The target is dihydroneopterin aldolase from Pseudomonadota, an enzyme of folate biosynthesis.

Target sequence: MYLHPKLADCRRIFIKNFRLDMEIGAYTHEKNKFQHVLVNIEFWVPLALNTPKNDELEEIVNHDFVRPGIQAIVARGHINLQETLCDAIVDLILQHPLVVATRVSTEKREVYPDCESAGVEVFRFKPE

Starting design, an 85-residue minibinder: SPLSPEDQRLAKGFADLFLEAAARGKPEVAFFFLALFAKAIGDGEAADLFHIPGLSREELRRKIEEYFRENPEARRRYEELRRRQ

Modelled complex:
């Protein structure tokens, strides 16, 4: 089992296989059409700041901002590169004041006929 | 399914305000705009998007007012979006 020492006393929060229909791709044949993208998100919050005592939502960082945040990024229009999308999602997650790290992946489902997908992934700590 | 033209207008406007506030390093204000975006697209509980543990509603209101003081064009855009047609 591998766990980075900085993450030892953190809660991992995740969204798995978020299905997103969006305009993405640098080639001319990709403009003005939608592609299926899968997004996977993990983020970490210190347990000291995310351990409820009264079983109430306001005591924790919940994941409800993530899907709308990604949809807001996509709402601005066509994105050429998966790296651009992936980095924008990382920046979104790290905007939350209590998040200390994130791992984000995107994958395009329609790139090759003999592959299920092609994608990118980033892991980042929030800068100090 | 497609949003109404009014909901599309609101969604795009609040998405722009959200991403600008985030880029300016104002996360509390950015989440305020994101909650409004989420409402426009029919997705999520707006109140849940505001809760940053330790941030009171009064502190949030002060941060939003300061942001609009520093960024008067953002204020004008926000007020225009909130004015229903």
């Amino acid at each position: 089992m591998y766990l980075h020492p900085k993450l030892a006393d953190c809660r991992r929060i995740f969204i798995k296989n978020f299905r997103l229909d969006m305009e993405i791709g640098a080639y001319t044949h990709e403009k003005n059409k939608f592609q299926h993208v899968l997004v996977n998100i993990e983020f970490w919050v210190p347990l000291a700041l995310n351990t409820p005592k009264n079983d109430e939502l306001e005591e924790i960082v919940n994941h409800d901002f993530v899907r709308p945040g990604i949809q807001a990024i996509v709402a601005r229009g066509h994105i050429n590169l998966q790296e651009t999308l992936c980095d924008a999602i990382v920046d979104l997650i790290l905007q939350h004041p209590l998040v200390v790290a994130t791992r984000v992946s995107t994958e395009k489902r329609e790139v090759y006929p003999d592959c299920e997908s092609a994608g990118v992934e980033v892991f980042r700590f929030k800068p100090e | 399914s497609p949003l109404s033209p009014e909901d599309q207008r609101l969604a795009k406007g609040f998405a722009d305000l959200f991403l600008e506030a985030a880029a300016r390093g104002k996360p509390e204000v950015a989440f305020f705009f994101l909650a409004l975006f989420a409402k426009a697209i029919g997705d999520g509980e707006a109140a849940d998007l505001f809760h940053i543990p330790g941030l009171s509603r009064e502190e949030l209101r002060r941060k939003i007012e300061e942001y609009f003081r520093e960024n008067p064009e953002a204020r004008r855009r926000y007020e225009e979006l909130r004015r229903r047609q």

The site on the target is largely helical. It runs from E58 and V61 through a mostly nonpolar stretch at F65, P68, G69, A72 and I73, bordered by D64, R67, Q71 and R76, and also takes in L92 and Q95 to L98. The binder faced it with two helices and the loop that follows them. All structures and binding outcomes here were computed, and none was measured experimentally.

Each step mutated the current lead, initially the starting design, and mutations were carried forward only when the variant came out ahead.

## Step 1: F37Y

Binder F37, in helix 2, lay against target P68, Q71, A72 and A75. Adding a hydroxyl with F37Y was predicted to be deleterious. The tyrosine no longer reached A75, and binder I41 lost target Q71. The polar tip probably fitted this mostly nonpolar spot less well.

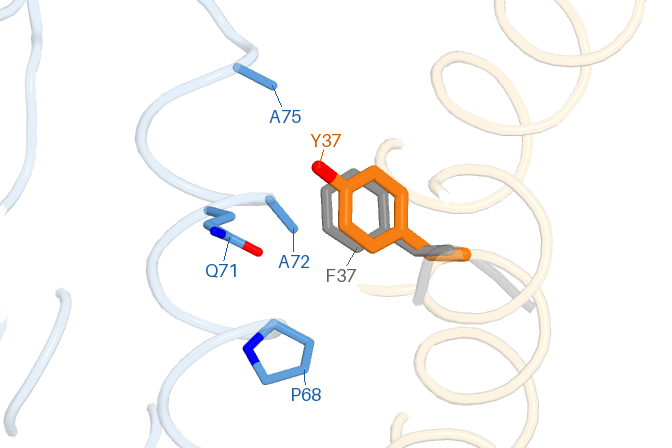
F37Y beside target P68, Q71, A72 and A75, with the old side chain in gray, the new one in orange and target residues in blue. Here and below, any dashes link polar atoms that lie close in one sampled model; the discussion ignores those that don't recur across predictions.

## Step 2: F31N

F31N replaced a helix 2 ring that rested on target F65 and H96. The variant came out behind in the prediction. Asparagine made no lasting contact with the target, and was likely too short and polar to stand in for a ring between aromatic neighbours.

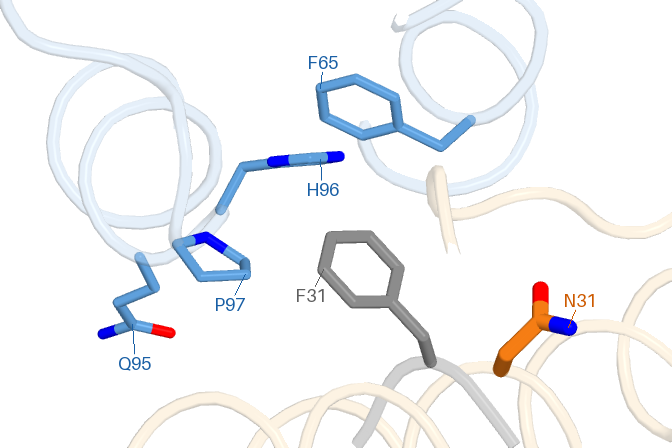
F31N with target F65, Q95, H96 and P97.

## Step 3: F18L

In helix 1, F18L changed a residue that touched target A72 and L92. The result was a large predicted loss. The binder could no longer be placed reliably, so its new contacts are unknown. Leucine may have been too small to fill the space the ring had occupied.

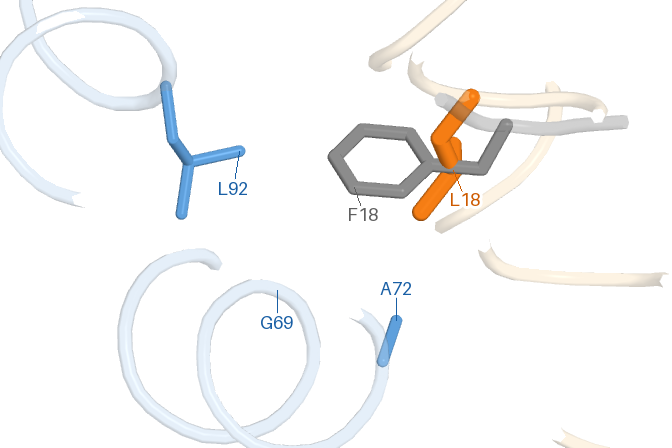
F18L with target G69, A72 and L92.

## Step 4: A15F

A15F put a bulky ring in helix 1 where a methyl group had met target A72. It was predicted to impair binding severely, and no dependable binding arrangement emerged. The likely reason is a lack of room where the binder and target helices approach each other.

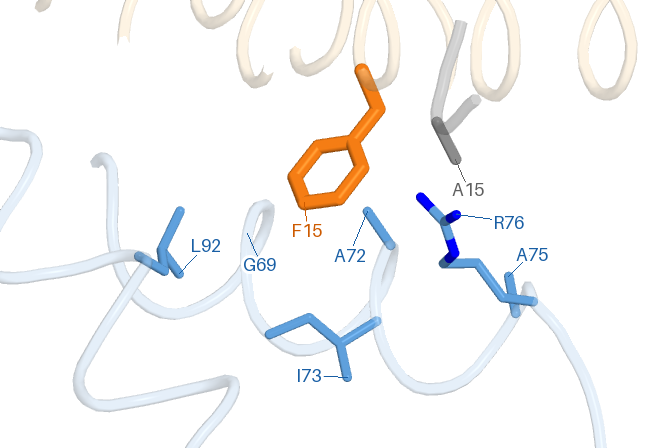
A15F among target G69, A72, I73, A75, R76 and L92.

## Step 5: A15T/D43S

A15T/D43S altered both the alanine next to target A72 and the loop aspartate that formed a salt bridge with target R67. This variant fell far behind in the prediction, with its position on the target uncertain. Crowding by the branched threonine or loss of the charge pair could have been responsible, but the two were not separated.

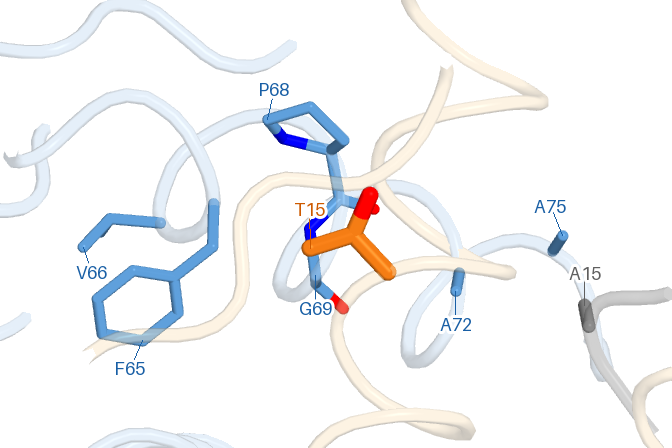
A15T, with the variant overlaid on the earlier design's pose, near target P68, G69, A72 and A75.

## Step 6: L19F/L49Y

L19F/L49Y made two binder leucines aromatic: L19 in helix 1 had touched target I73 and R76, and L49 in the loop had touched target D64. The pair was predicted to be beneficial, and the variant became the current lead.

F19 kept both partners and added target A72, whereas Y49 only grazed D64. Binder F31 gained target Q95 and binder P53 gained target E59. Meanwhile, binder A15 and F18 eased away from A72, and binder D16 lost its salt bridge to R76. The broader ring at 19 plausibly covered the target helix better, though this step alone could not divide the credit.

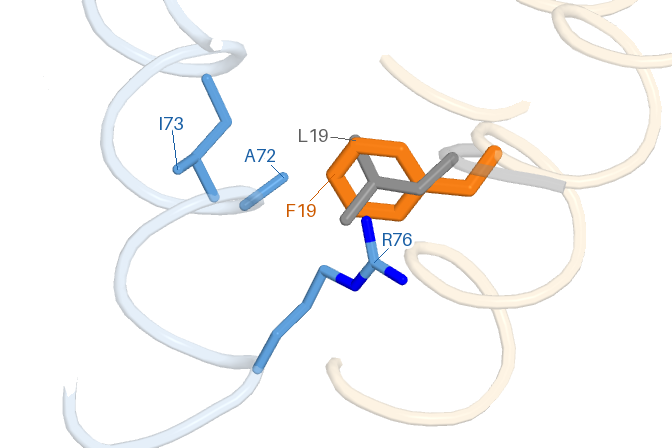
L19F with target A72, I73 and R76.

## Step 7: F31Y/L34F

F31Y/L34F enlarged two helix 2 residues: F31, which met target F65, Q95 and H96, and L34, which sat over target P68 and G69. The variant was expected to be a much weaker binder. F34 kept those partners, but Y31 had no stable contact and the binder shifted. Helix 1 gained contacts with target A72 and R76, while binder A38, I41 and D43 lost theirs. Either addition may have been too bulky for helix 2 to stay seated.

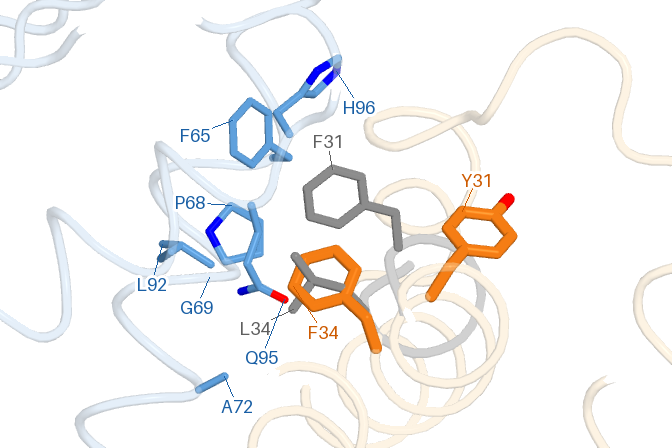
F31Y/L34F with target F65, P68, G69, Q95 and H96.

## Step 8: P27F

Binder P27, early in helix 2, leaned on target P97. P27F brought a large predicted loss and left no trustworthy model of the complex. A compact proline probably suits this close approach, and it may also help shape the start of the helix.

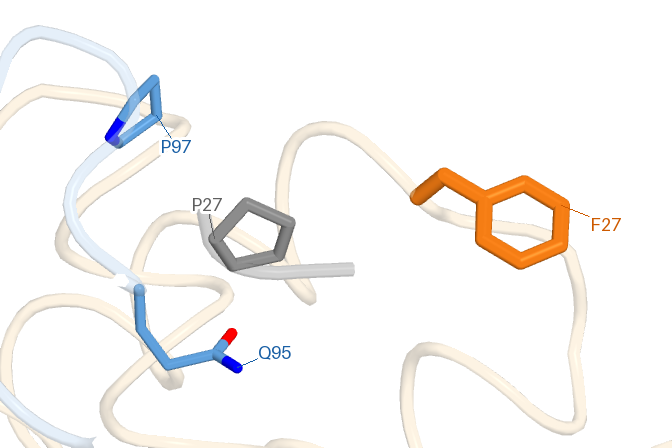
P27F, with the variant overlaid on the earlier design's pose, beside target Q95 and P97.

## Step 9: F50H

F50H put a smaller, more polar ring at a loop position that contacted target D64, F65 and P68. It was predicted to be neutral and was not kept. Histidine held no consistent contact, but binder F37 and A46 picked up target P68, which may have compensated.

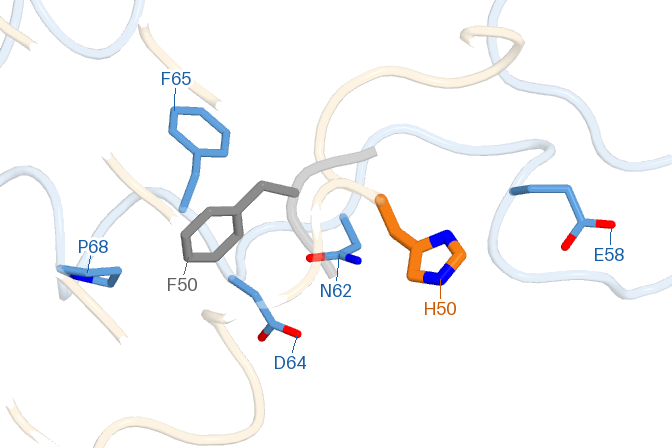
F50H with target D64, F65 and P68.

## Step 10: Q8R

Q8R added a positive charge at a helix 1 position with no regular target contact. The prediction was essentially unchanged, so Q8 stayed. Arginine did not engage the target either, which likely explains the result, although binder H51 lost its hydrogen bond to the backbone of target E58.

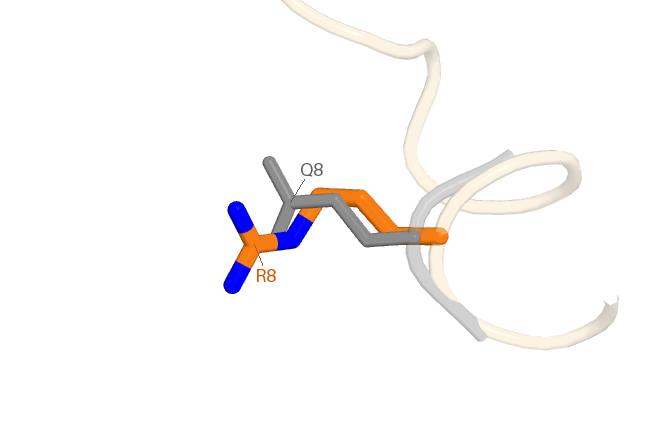
Q8R, with no target residue near enough to be drawn.

## Step 11: F19D/F31Q

F19D/F31Q replaced two binder rings with polar side chains, one at target A72, I73 and R76 and the other at target F65, Q95 and H96. The combination was predicted to be strongly deleterious. D19 formed a salt bridge with R76, and Q31 retained only H96. The new charge pair, along with some packing gained elsewhere, apparently could not replace the nonpolar surface of the two rings.

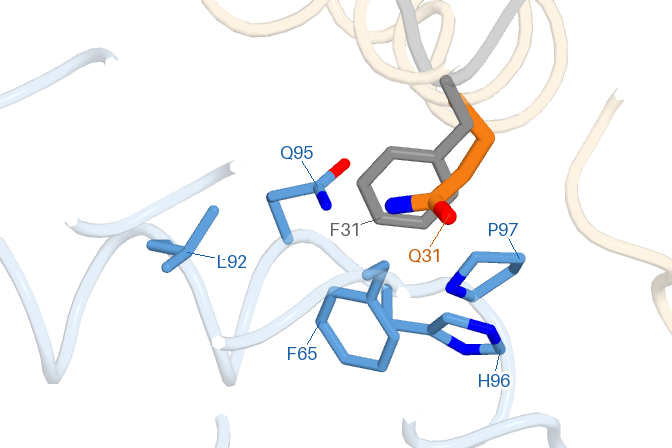
F31Q with target F65, L92, Q95, H96 and P97.

## Step 12: A15L/F19M

A15L/F19M changed neighbours on helix 1. Binder A15 now only brushed target A72, while F19 spanned target A72, I73 and R76. The prediction put this variant behind the current lead. L15 reached A72, but M19 held only R76, and binder F18 and A22 lost target L92 and Q95, respectively. Leucine may have propped the helix away, or flexible methionine may have covered less than the ring.

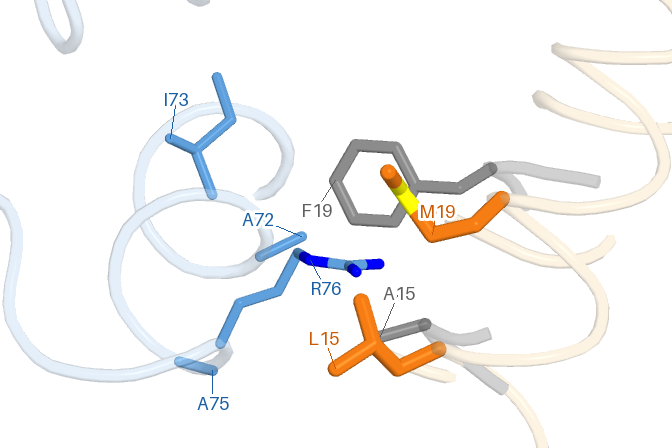
A15L/F19M with target A72, I73, A75 and R76.

## Step 13: F37V

F37V shortened the helix 2 residue that, in the current lead, lay on target Q71, A72 and A75. It was predicted to impair binding. Valine only skimmed target P68 and A72, although binder A15 regained A72. Together with F37Y, this suggests that the position needs both reach and a nonpolar tip.

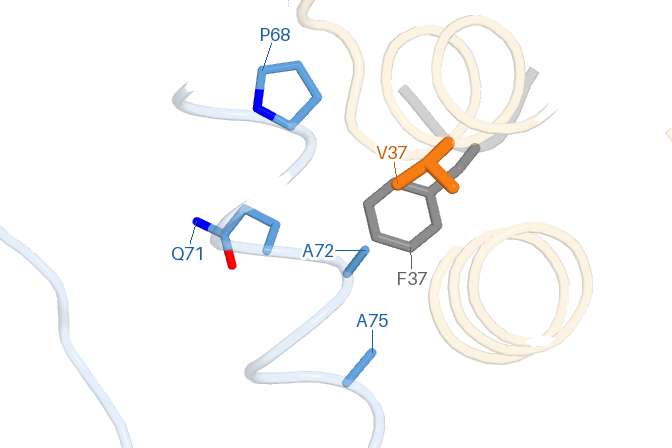
F37V with target P68, Q71, A72 and A75.

## Step 14: P53W

Binder P53, in the loop, nestled against target E59, I60, V61 and L98. P53W came out far behind in the prediction, and the binder had no well-defined placement. Tryptophan was probably too large for this niche, and removing proline may also have loosened the loop.

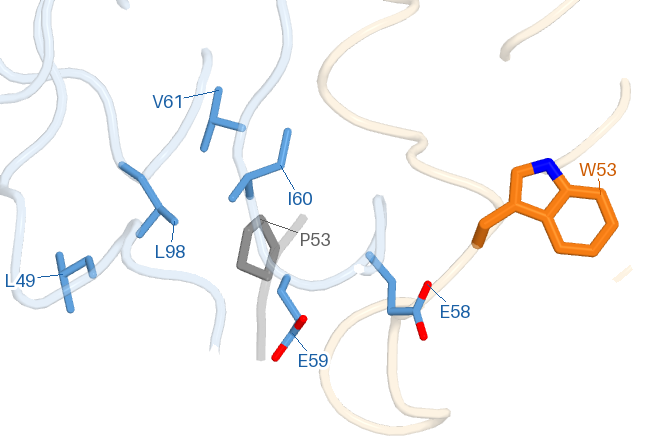
P53W, with the variant overlaid on the earlier design's pose, near target E59, I60, V61 and L98.

## Step 15: F19L

F19L returned the ring on target A72, I73 and R76 to the original leucine, leaving binder Y49 in place. The reversal was a predicted loss. Leucine touched only I73 and R76. The earlier contacts of binder A15, F18 and D16 returned, but binder F31 lost target Q95 and binder D43 lost its salt bridge. By isolating position 19, this step pointed to phenylalanine as the likely source of the gain in step 6.

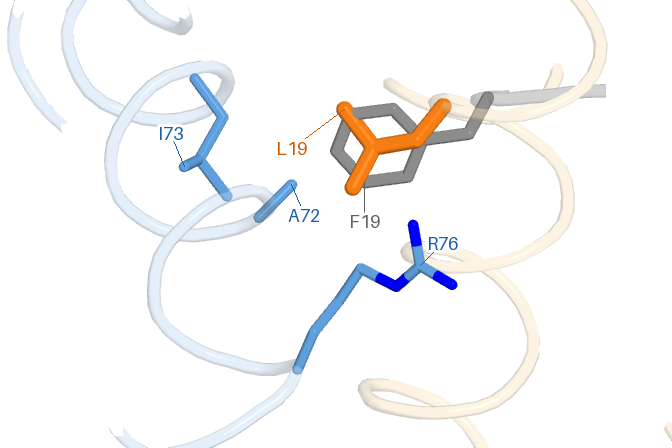
F19L with target A72, I73 and R76.

## Step 16: Y49H

Y49H exchanged a binder loop residue that was only lightly in touch with target D64. The variant came out about level in the prediction, and Y49 was retained. Histidine had no persistent target contact, suggesting that this position contributed little with either ring.

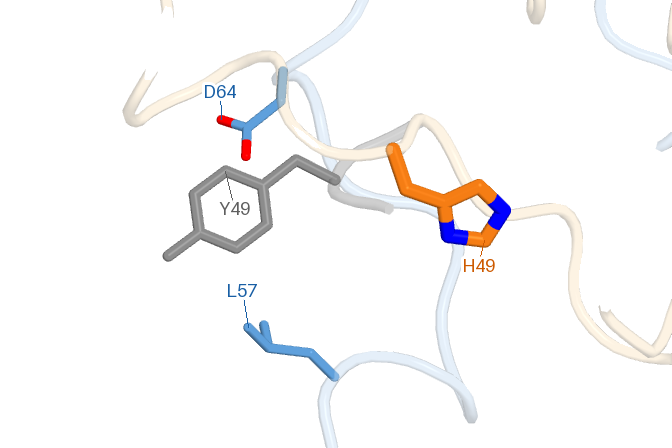
Y49H with target L57 and D64.

## Step 17: D43M

D43M put an uncharged, flexible side chain in place of the loop aspartate paired with target R67. It was predicted to improve binding, and the variant became the current lead. Methionine lay along target R67, P68 and Q71. This wider packing seems to have outweighed both the lost salt bridge and a new like-charge approach between binder E45 and target D64. An exposed salt bridge often adds little, because water competes for both charges.

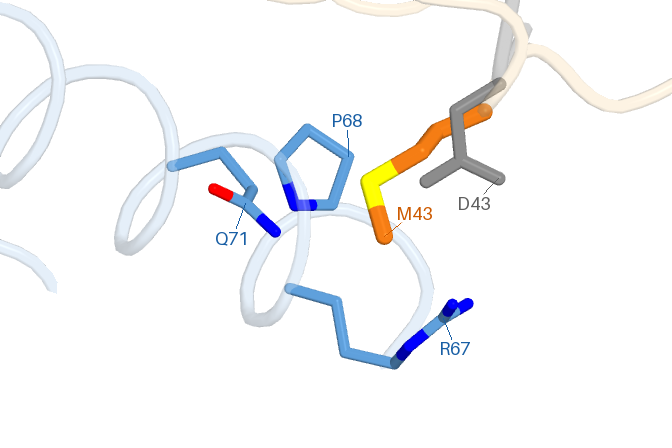
D43M with target R67, P68 and Q71.

## The final design and what the predictions favor

The best design carried L19F/L49Y/D43M and was expected to be a much stronger binder than the starting design.

Final sequence: SPLSPEDQRLAKGFADLFFEAAARGKPEVAFFFLALFAKAIGMGEAADYFHIPGLSREELRRKIEEYFRENPEARRRYEELRRRQ

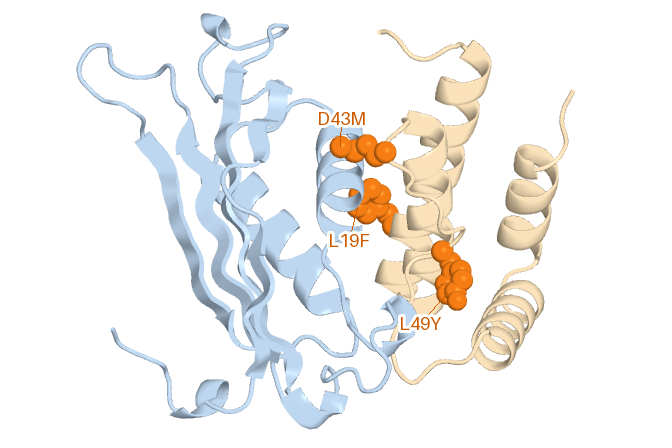
The whole final complex, with the target in pale blue, the binder in pale orange and side chains that differ from the start as orange spheres.

The predictions favor a closely fitted, nonpolar binder face. Phenylalanine was preferred at binder position 18 (against target L92), 19 (A72, I73, R76), 31 (F65, Q95, H96) and 37 (Q71, A72). At binder position 43, methionine against target R67, P68 and Q71 was favored over a salt-bridging aspartate. Binder positions 8, 49 and 50 were more forgiving of the mutations tried.

The predictions also favor keeping binder A15, P27 and P53 compact, since a large aromatic at any of them was strongly deleterious. They argue against shrinking the rings at 18, 19, 31 or 37, or adding polarity at 31 or 37. Keeping binder L34 over target P68 and G69 is the cautious choice, although its enlargement was tested only alongside another mutation.